Engineer: Here are the two sequences we start from.
Target: MRHTMRLLAQQARRIPASNIASRVRHSGTLISPHHNNPLLLRIATALDQKTPVVQVLDQWREQGNQVKPSDLRCIIKKLQDSQLFPHALQISEWMSSHQVYTLFPEDIASRIQLIEIVLGLKEAEKFFEKSIPETMKDYTVYTTLLTLYTRSETTLQKAESVFEKMRELGFLLKPAPYNLLLSIYSPMRNQEKVNQLLNEMEENNVEPNDLTANYALLVYAAVSDIKAMEKFLSSNEGIKLEWRTCIDMAKAYLKSGSTEKALAMLHRTELLVDSVSRNRAYEALMTVYGDVGEKEDVYRIWELHKNAGQSNEGYRAVVSSLLTIGDMEGAEVIYREWELGGLPFDPRIPNTLISGYHEKGMERRQRN
Starting binder: MTEEELLEEHLRKAKKLLQEYLKEKKKIYKTVPGSDLDGERKKAYDYDENKFDKLYDDYMAKIKKARS

This is the structural model for those sequences.
Amino acid sequence: MRHTMRLLAQQARRIPASNIASRVRHSGTLISPHHNNPLLLRIATALDQKTPVVQVLDQWREQGNQVKPSDLRCIIKKLQDSQLFPHALQISEWMSSHQVYTLFPEDIASRIQLIEIVLGLKEAEKFFEKSIPETMKDYTVYTTLLTLYTRSETTLQKAESVFEKMRELGFLLKPAPYNLLLSIYSPMRNQEKVNQLLNEMEENNVEPNDLTANYALLVYAAVSDIKAMEKFLSSNEGIKLEWRTCIDMAKAYLKSGSTEKALAMLHRTELLVDSVSRNRAYEALMTVYGDVGEKEDVYRIWELHKNAGQSNEGYRAVVSSLLTIGDMEGAEVIYREWELGGLPFDPRIPNTLISGYHEKGMERRQRN
Amino acid sequence: MTEEELLEEHLRKAKKLLQEYLKEKKKIYKTVPGSDLDGERKKAYDYDENKFDKLYDDYMAKIKKARS
Repeated sequence: MRHTMRLLAQQARRIPASNIASRVRHSGTLISPHHNNPLLLRIATALDQKTPVVQVLDQWREQGNQVKPSDLRCIIKKLQDSQLFPHALQISEWMSSHQVYTLFPEDIASRIQLIEIVLGLKEAEKFFEKSIPETMKDYTVYTTLLTLYTRSETTLQKAESVFEKMRELGFLLKPAPYNLLLSIYSPMRNQEKVNQLLNEMEENNVEPNDLTANYALLVYAAVSDIKAMEKFLSSNEGIKLEWRTCIDMAKAYLKSGSTEKALAMLHRTELLVDSVSRNRAYEALMTVYGDVGEKEDVYRIWELHKNAGQSNEGYRAVVSSLLTIGDMEGAEVIYREWELGGLPFDPRIPNTLISGYHEKGMERRQRN
Repeated sequence: MTEEELLEEHLRKAKKLLQEYLKEKKKIYKTVPGSDLDGERKKAYDYDENKFDKLYDDYMAKIKKARS
């Protein structure tokens, strides 16, 4: 309690004084039919006044009012959604300290996550080992622990140990535990471990989902295993690919000399671009179209990028792509457009052009 | 009944409801395909939350009566 309160005071100094209660009231679930809940409004007011939120709960009970289990869970969720993790943990601890409330495995999983965010991984481990009855350590609780250990390669051995325990307990009949380990091994380019996990999924009759597919294809693309890529796709029709996955597959096809398949993947990438990642996706498309040598496609994507919003990153990408193709005159025209266009000066853009000239000069010397 | 006896009765009923929830959750885990487990878990969770709210309301009503 005292340590948690000290941490909350430190966190409150970092949060702007205005609008904490407004964020709690205006989170997606706060606008629901329960938005006029008097207890929730008092919690929101306490947040603005920097009064301990558990004091509100204690006073509410002392006045003879009820604190329903569903009210507590709603308050905890709203605080989590507003990224007020120390306050959410305080309410969770308050709930656990009162015998009238029955905790679900889902409440325990939520508390493990809150402890990790607020107090760190070591305290979350202690809570899991010392404070949870074995009957409450179900699939949800173990999957939550595995999630914590798969945020970084540094806890990979602990993640493997949890996964092995889940295997013993029969908790490997859904994709999530596999996807959590895949999220570490795929960026590591560890195709052997990725294949071992996929084989275990198949043996347990667990169907790969979209996350599974994207992790598998990313490692196959990264190591240029075209056969594995195509075998996986043919066996898992209907999978929704991410544009980043399609870009990496296009690169793999290009590296293998399959220009036609690379272009097909690039066209597919264009269909997957969303408004959130649009700029990064267009920059990646121009880069790979440039690597293919498709000048017309580089310019076409550049026009789409400009229409979505001009940026220094976009100008860097198109200049670089044209230089890769060898279109020095086109790169210079785009550079002049950037100079005249009123964007903030970015020295990396002229440096990109200079680097292109330097590389062309080196090519002439090598040929001679 | 004393407040201690009312709490003991509440805890007994809550333990029974929790055991029923855990049994149903285990059944759903083993029988529902993995493609949408969270959707089926949410249905079971929402149903049991209402039962636990009702149990809490019943307990609080008996406590208020015992204190009056």
What is the target, and where does the binder sit?

Analyst: The target is the pentatricopeptide-repeat region of a PRORP domain-containing protein from Brassicaceae, and the binder is a 68-residue minibinder. Every structure and every binding effect discussed here is computed; none has been measured. The site combines target loops (Q66 to K68, Q99 to F104, G170 to K174) with nearby helix residues such as S70, R73, E106 and Y139. It offers greasy patches, exposed backbone and charges of both signs. Two binder helices cover it. Helix 1 carries L18, L22, K25 and Y29; helix 2 carries Y45, E49, F52, D53 and Y56.

Engineer: Take the double swap Y29N/D53P. On helix 1, Y29 packs on the target's Y139, F171, L173 and K174, and its side chain H-bonds to the backbone of F171, L172 and L173. On helix 2, D53 packs on K68 and S70 and H-bonds to S70. What happens?

Analyst: This design is expected to be a much weaker binder. N29 only grazes L173 and K174, P53 finds no lasting contact, and the whole pose shifts. Probably a small polar side chain can't replace the tyrosine's packing, and proline has no acid to offer S70. The pair doesn't show which swap costs more.

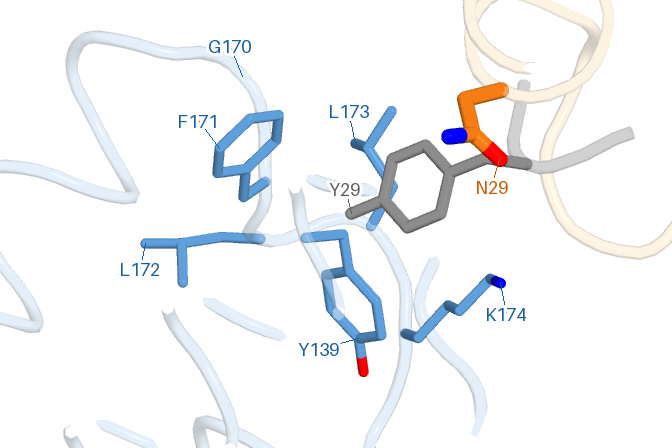
Close-up of Y29N, with the old side chain in gray, the new one in orange and target residues Y139, F171, L173 and K174 in blue. Here and below, any dashes link polar atoms that lie close in one sampled model; only those that persist from model to model count as bonds in the text.

Engineer: Next, E49N on helix 2. E49 packs on the target's S70 and forms a salt bridge with R73.

Analyst: The calculation favors it, so N49 joins the running best. N49 still packs on S70 and swaps the salt bridge for an H-bond to R73, while neighboring Y45 loses its own H-bond to R73. Those contacts don't explain the gain; they show only that a full charge isn't needed here.

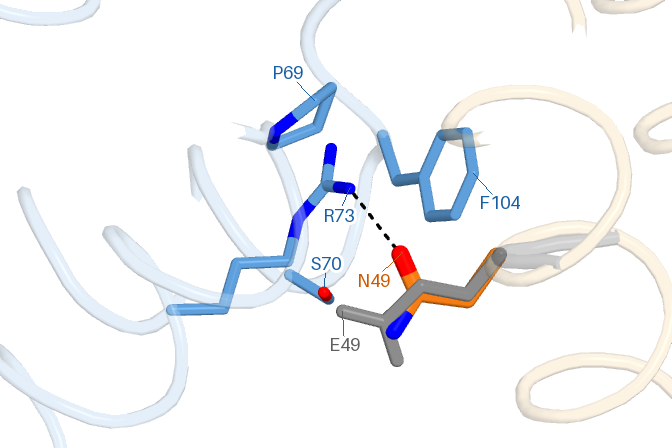
Close-up of E49N beside target residues S70 and R73.

Engineer: Now L18H/Y56H. L18 packs on the target's T102. Y56, on helix 2, lies across Q66, V67, K68, P69, V100 and Y101, and H-bonds to the backbone of V67.

Analyst: Binding is predicted to be badly impaired, and the running best stands. The model can't place either histidine with confidence, so there are no new contacts to read. A likely reason is that histidine is smaller and more polar than what it replaces at both positions.

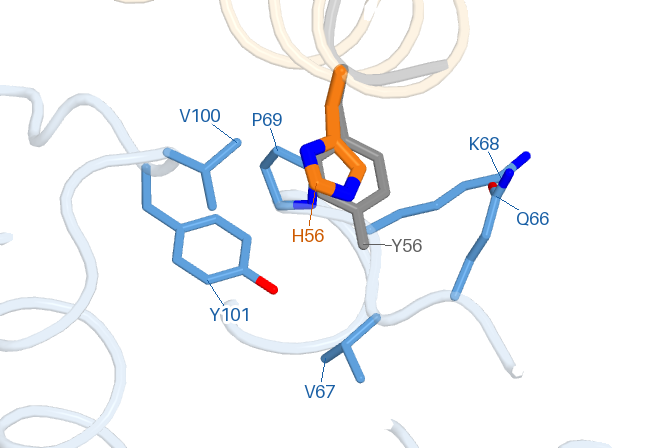
Close-up of Y56H, laid onto the earlier design's pose, near target residues Q66, K68 and Y101.

Engineer: What about Y45R/F52Y? Both sit on helix 2: Y45 packs on the target's F104 and E106, F52 on T102 and F104.

Analyst: It is a poorer predicted binder, so neither swap is kept. Y52 actually adds contacts, packing on P69 as well and H-bonding to the backbone of V100 and T102. R45, however, holds nothing steadily. The lost aromatic packing on F104 may matter, but the two swaps aren't separated.

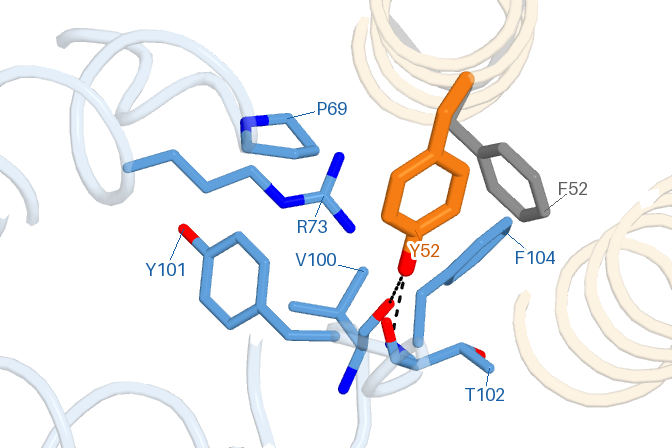
Close-up of F52Y with target residues P69, V100, T102 and F104.

Engineer: Then N49D/F52I, which puts an acid back at 49, where N49 packs on S70 and H-bonds to R73. F52 still packs on T102 and F104.

Analyst: The calculation disfavors this one, and the running best is unchanged. D49 does form a salt bridge with the target's R73, but I52 reaches only P69. Isoleucine is smaller than phenylalanine and not aromatic, which may explain the lost contact with T102 and F104. Which swap does the harm remains open.

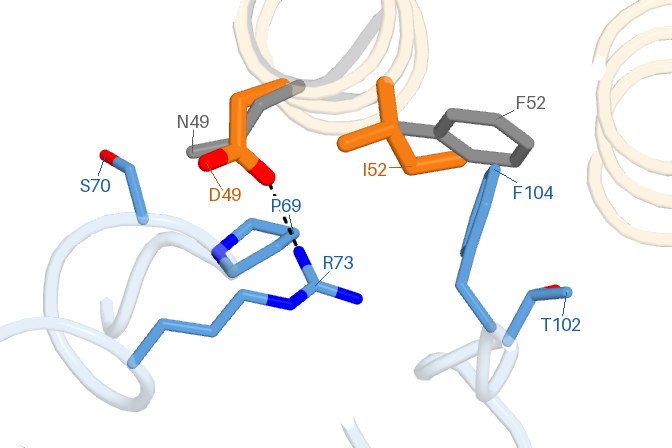
Close-up of F52I and N49D around target residues P69, R73, T102 and F104.

Engineer: Here is a single swap, D53E. D53 packs on the target's K68 and S70, and H-bonds to S70's side chain and backbone.

Analyst: Despite the matching charge, it is expected to be a far weaker binder. E53 keeps its H-bonds to S70 and packs on P69, but no longer on K68. Nearby, D57 loses its salt bridge with K68, and Y21 its packing on E106. The extra length of glutamate probably suits this spot poorly.

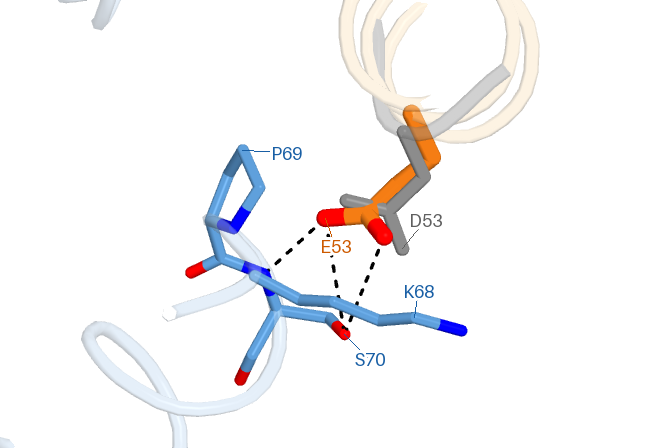
Close-up of D53E against target residues K68, P69 and S70.

Engineer: Y56K/D57Q, then. Y56 covers the stretch from Q66 to P69 plus V100 and Y101, and D57 makes a salt bridge with the target's K68.

Analyst: A large predicted loss, so both original residues stay. Neither new side chain gets a reliable placement. Lysine gives up the aromatic ring and brings a positive charge near K68, while glutamine can't form D57's salt bridge. Either could contribute.

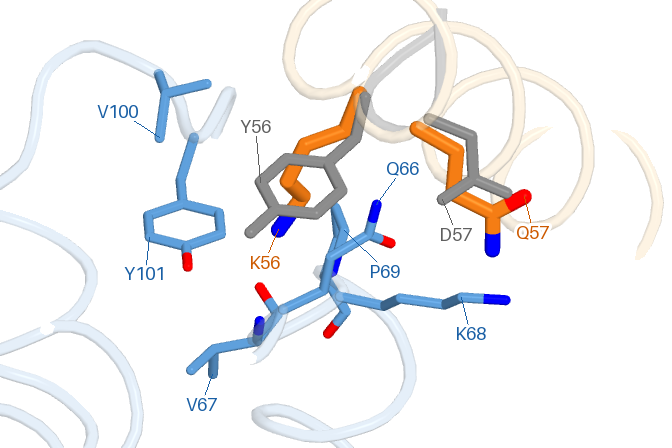
Close-up of Y56K and D57Q, laid onto the earlier design's pose, near target residues V67, K68 and V100.

Engineer: Consider Y29F/L37S. Y29 has the packing and backbone H-bonds we described, and L37, on helix 2, packs on the target's K174.

Analyst: That design is predicted to impair binding, though not drastically, and isn't adopted. F29 keeps all of the tyrosine's packing but loses the H-bonds to the 171–173 backbone, as phenylalanine has no hydroxyl. S37 has no steady contact. The loss can't be pinned on either swap.

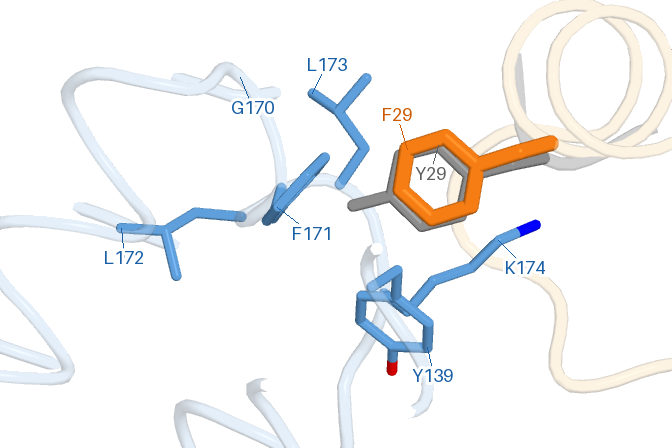
Close-up of Y29F with target residues Y139, F171, L172 and L173.

Engineer: And Y29F with a different partner, L22K? L22, on helix 1, packs on the target's P105.

Analyst: This time the predicted drop is large, and the running best holds. K22 H-bonds to the backbone of T135 instead of packing on P105. F29 still packs on Y139, L173 and K174, but not F171, and L37 comes off K174. Putting a charge in place of a greasy side chain may hurt, but the pair leaves that unproven.

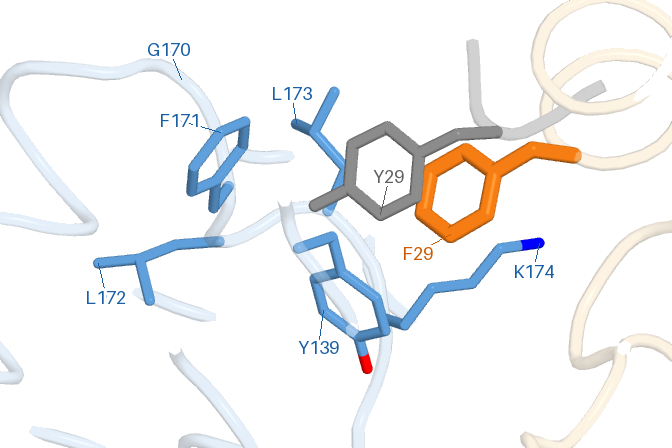
Close-up of Y29F, from the design that also carries L22K, with target residues Y139, L173 and K174.

Engineer: Let's isolate position 29 with Y29L.

Analyst: The calculation sees no real difference, so Y29 remains by default. L29 packs only on the target's Y139, though its own backbone keeps an H-bond to K174. The tyrosine's H-bonds to the 171–173 backbone therefore look dispensable, perhaps because a greasy side chain against Y139 is enough.

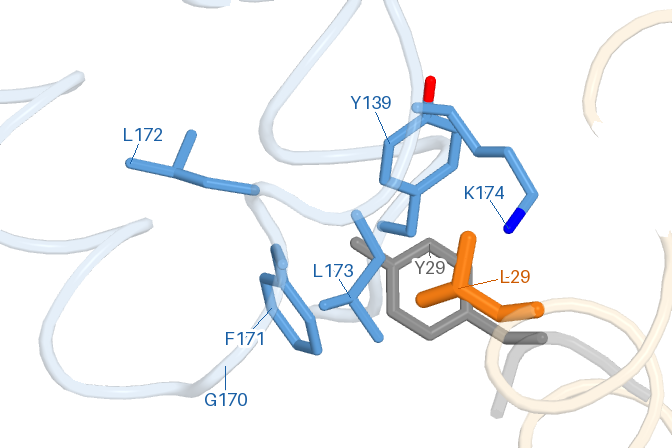
Close-up of Y29L with target residues Y139, F171, L173 and K174.

Engineer: What if 29 shrinks further, in Y29A/Y45L? Y45 packs on the target's F104 and E106.

Analyst: It is a much poorer predicted binder, and nothing carries forward. A29 keeps only its backbone H-bond to K174, and L45 does no more than brush R73. Alanine is probably too small to fill the tyrosine's place, but the loss of Y45's ring could weigh just as much.

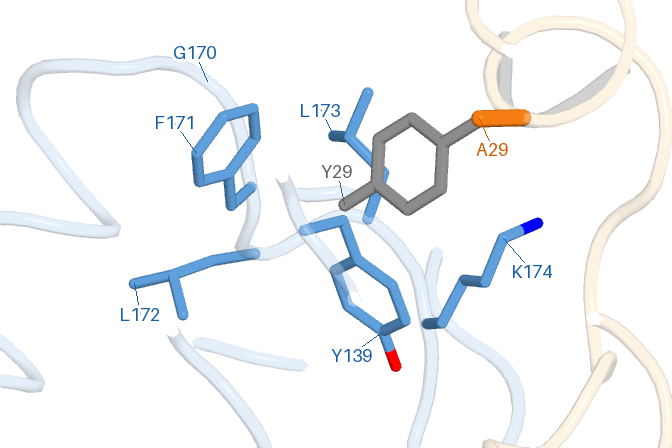
Close-up of Y29A with target residues Y139, F171, L173 and K174.

Engineer: L11Q/D48F touches two quiet positions. L11, on helix 1, just reaches the target's Q99, and D48, on helix 2, just reaches F104.

Analyst: The pair is predicted to improve binding, and both swaps enter the running best. Q11 now H-bonds to the backbone of Q99, and K25 gains packing on P105. F48 makes no more contact than D48 did, so the contacts give it no obvious role, and the gain can't yet be divided.

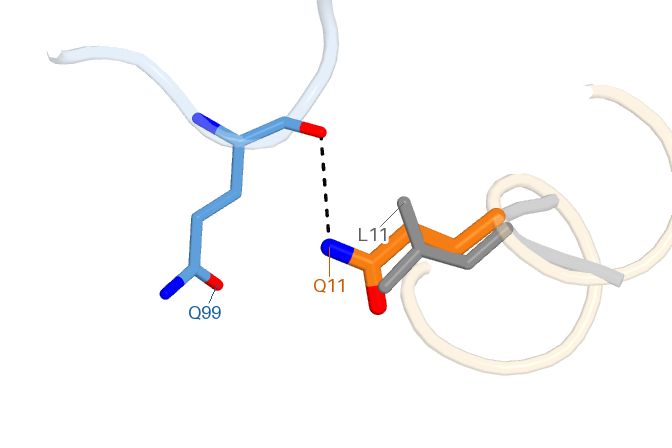
Close-up of L11Q beside target residue Q99.

Engineer: Does Y45 need its hydroxyl? Try Y45F.

Analyst: Apparently not: the prediction is level, and Y45 stays. F45 still packs on the target's F104 and E106, and touches R73 too. The aromatic ring seems to do most of the work here.

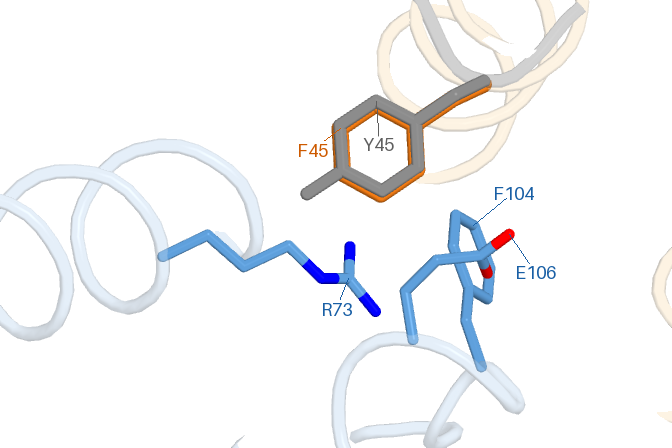
Close-up of Y45F with target residues R73, F104 and E106.

Engineer: Now K25H/Y56R. On helix 1, K25 forms salt bridges with the target's E106 and D138, H-bonds to T140 and packs on P105. Y56 keeps its broad contacts.

Analyst: The calculation strongly disfavors it, leaving the running best alone. Neither residue can be placed confidently. Histidine carries a positive charge less dependably than lysine, and arginine brings one close to K68, so both swaps are suspect.

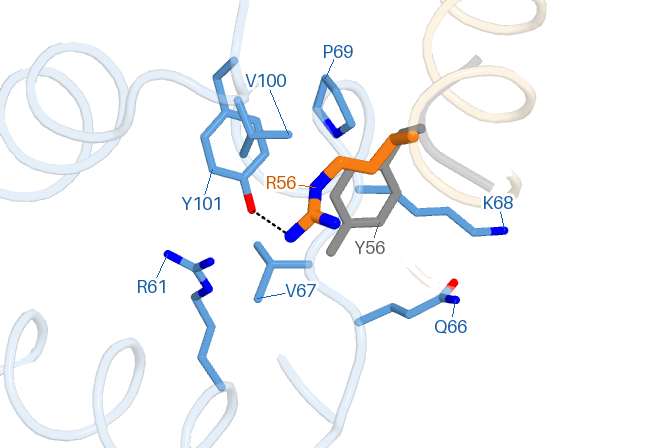
Close-up of Y56R near target residues R61, Q66, K68 and Y101.

Engineer: L22A trims L22, which packs on the target's P105 and M136.

Analyst: Predicted binding is about the same, so L22 is retained. A22 touches nothing steadily, and K25 loses its packing on P105 and its H-bond to T140. Those contacts evidently count for little in the prediction.

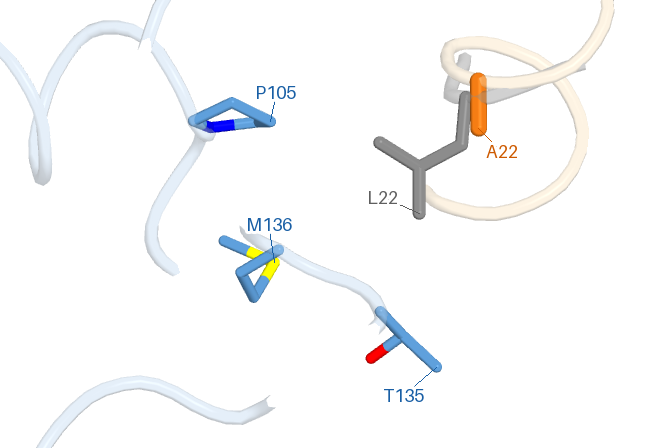
Close-up of L22A near target residues P105, T135 and M136.

Engineer: And Q11L, undoing one of the paired swaps? Q11 H-bonds to the backbone of the target's Q99.

Analyst: Again there is no meaningful change, and Q11 stays. L11 barely meets Q99, and L7 loses its packing there. Since the H-bond seems to add little, D48F probably accounts for most of the earlier paired gain, though its contacts don't show how.

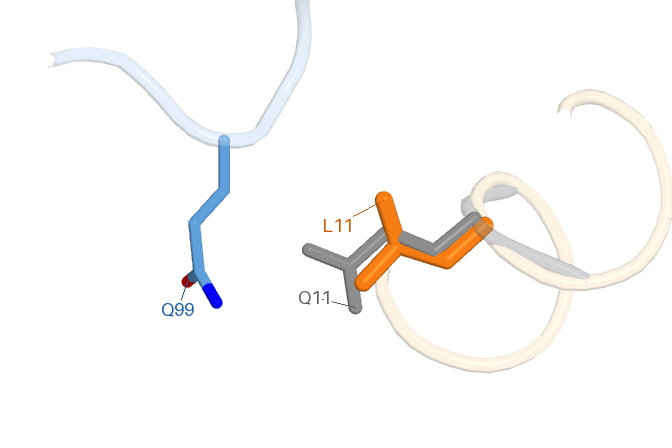
Close-up of Q11L beside target residue Q99.

Engineer: So which design comes out on top?

Analyst: The one carrying E49N, L11Q and D48F, which is expected to be a far stronger binder than the start.
Best design: MTEEELLEEHQRKAKKLLQEYLKEKKKIYKTVPGSDLDGERKKAYDYFNNKFDKLYDDYMAKIKKARS

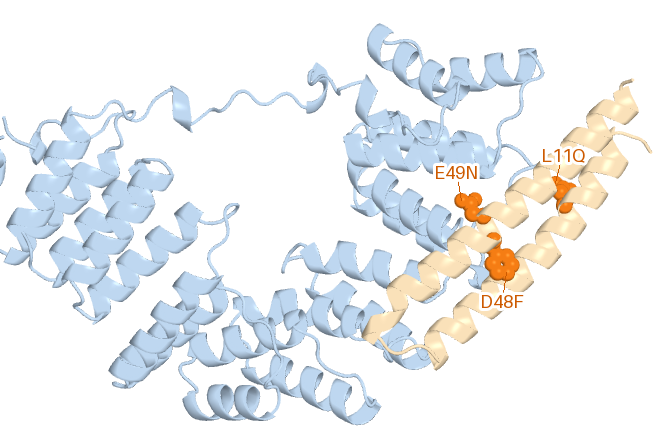
The whole complex, with the target in pale blue, the binder in pale orange and the side chains that differ from the start as orange spheres.

Engineer: What does this target want from a binder?

Analyst: The predictions favor a tyrosine at 56, spread over the Q66–P69 stretch, V100 and Y101. Histidine, lysine and arginine all come with large losses there, though always alongside a second swap. They favor aspartate at 53, facing S70 and K68; even glutamate, tested alone, is costly.

At 45, keep an aromatic ring against F104; the hydroxyl is optional. At 29, use a sizeable greasy side chain against Y139: leucine matches tyrosine, while asparagine and alanine appear only in losing pairs. Phenylalanine looks the safest choice at 52, but its replacements were never tested alone.

Asparagine beats glutamate at 49, so a salt bridge to R73 isn't essential. Phenylalanine at 48 is probably helpful, for reasons the contacts don't reveal. Positions 11 and 22 tolerate change, though lysine at 22 appears only in a losing pair. Lysine at 25 suits the acids E106 and D138, but its own contribution is untested.

Above all, avoid adding positive charge beside K68, and don't judge a swap by its contacts alone: several designs gain some and are still predicted to bind less well.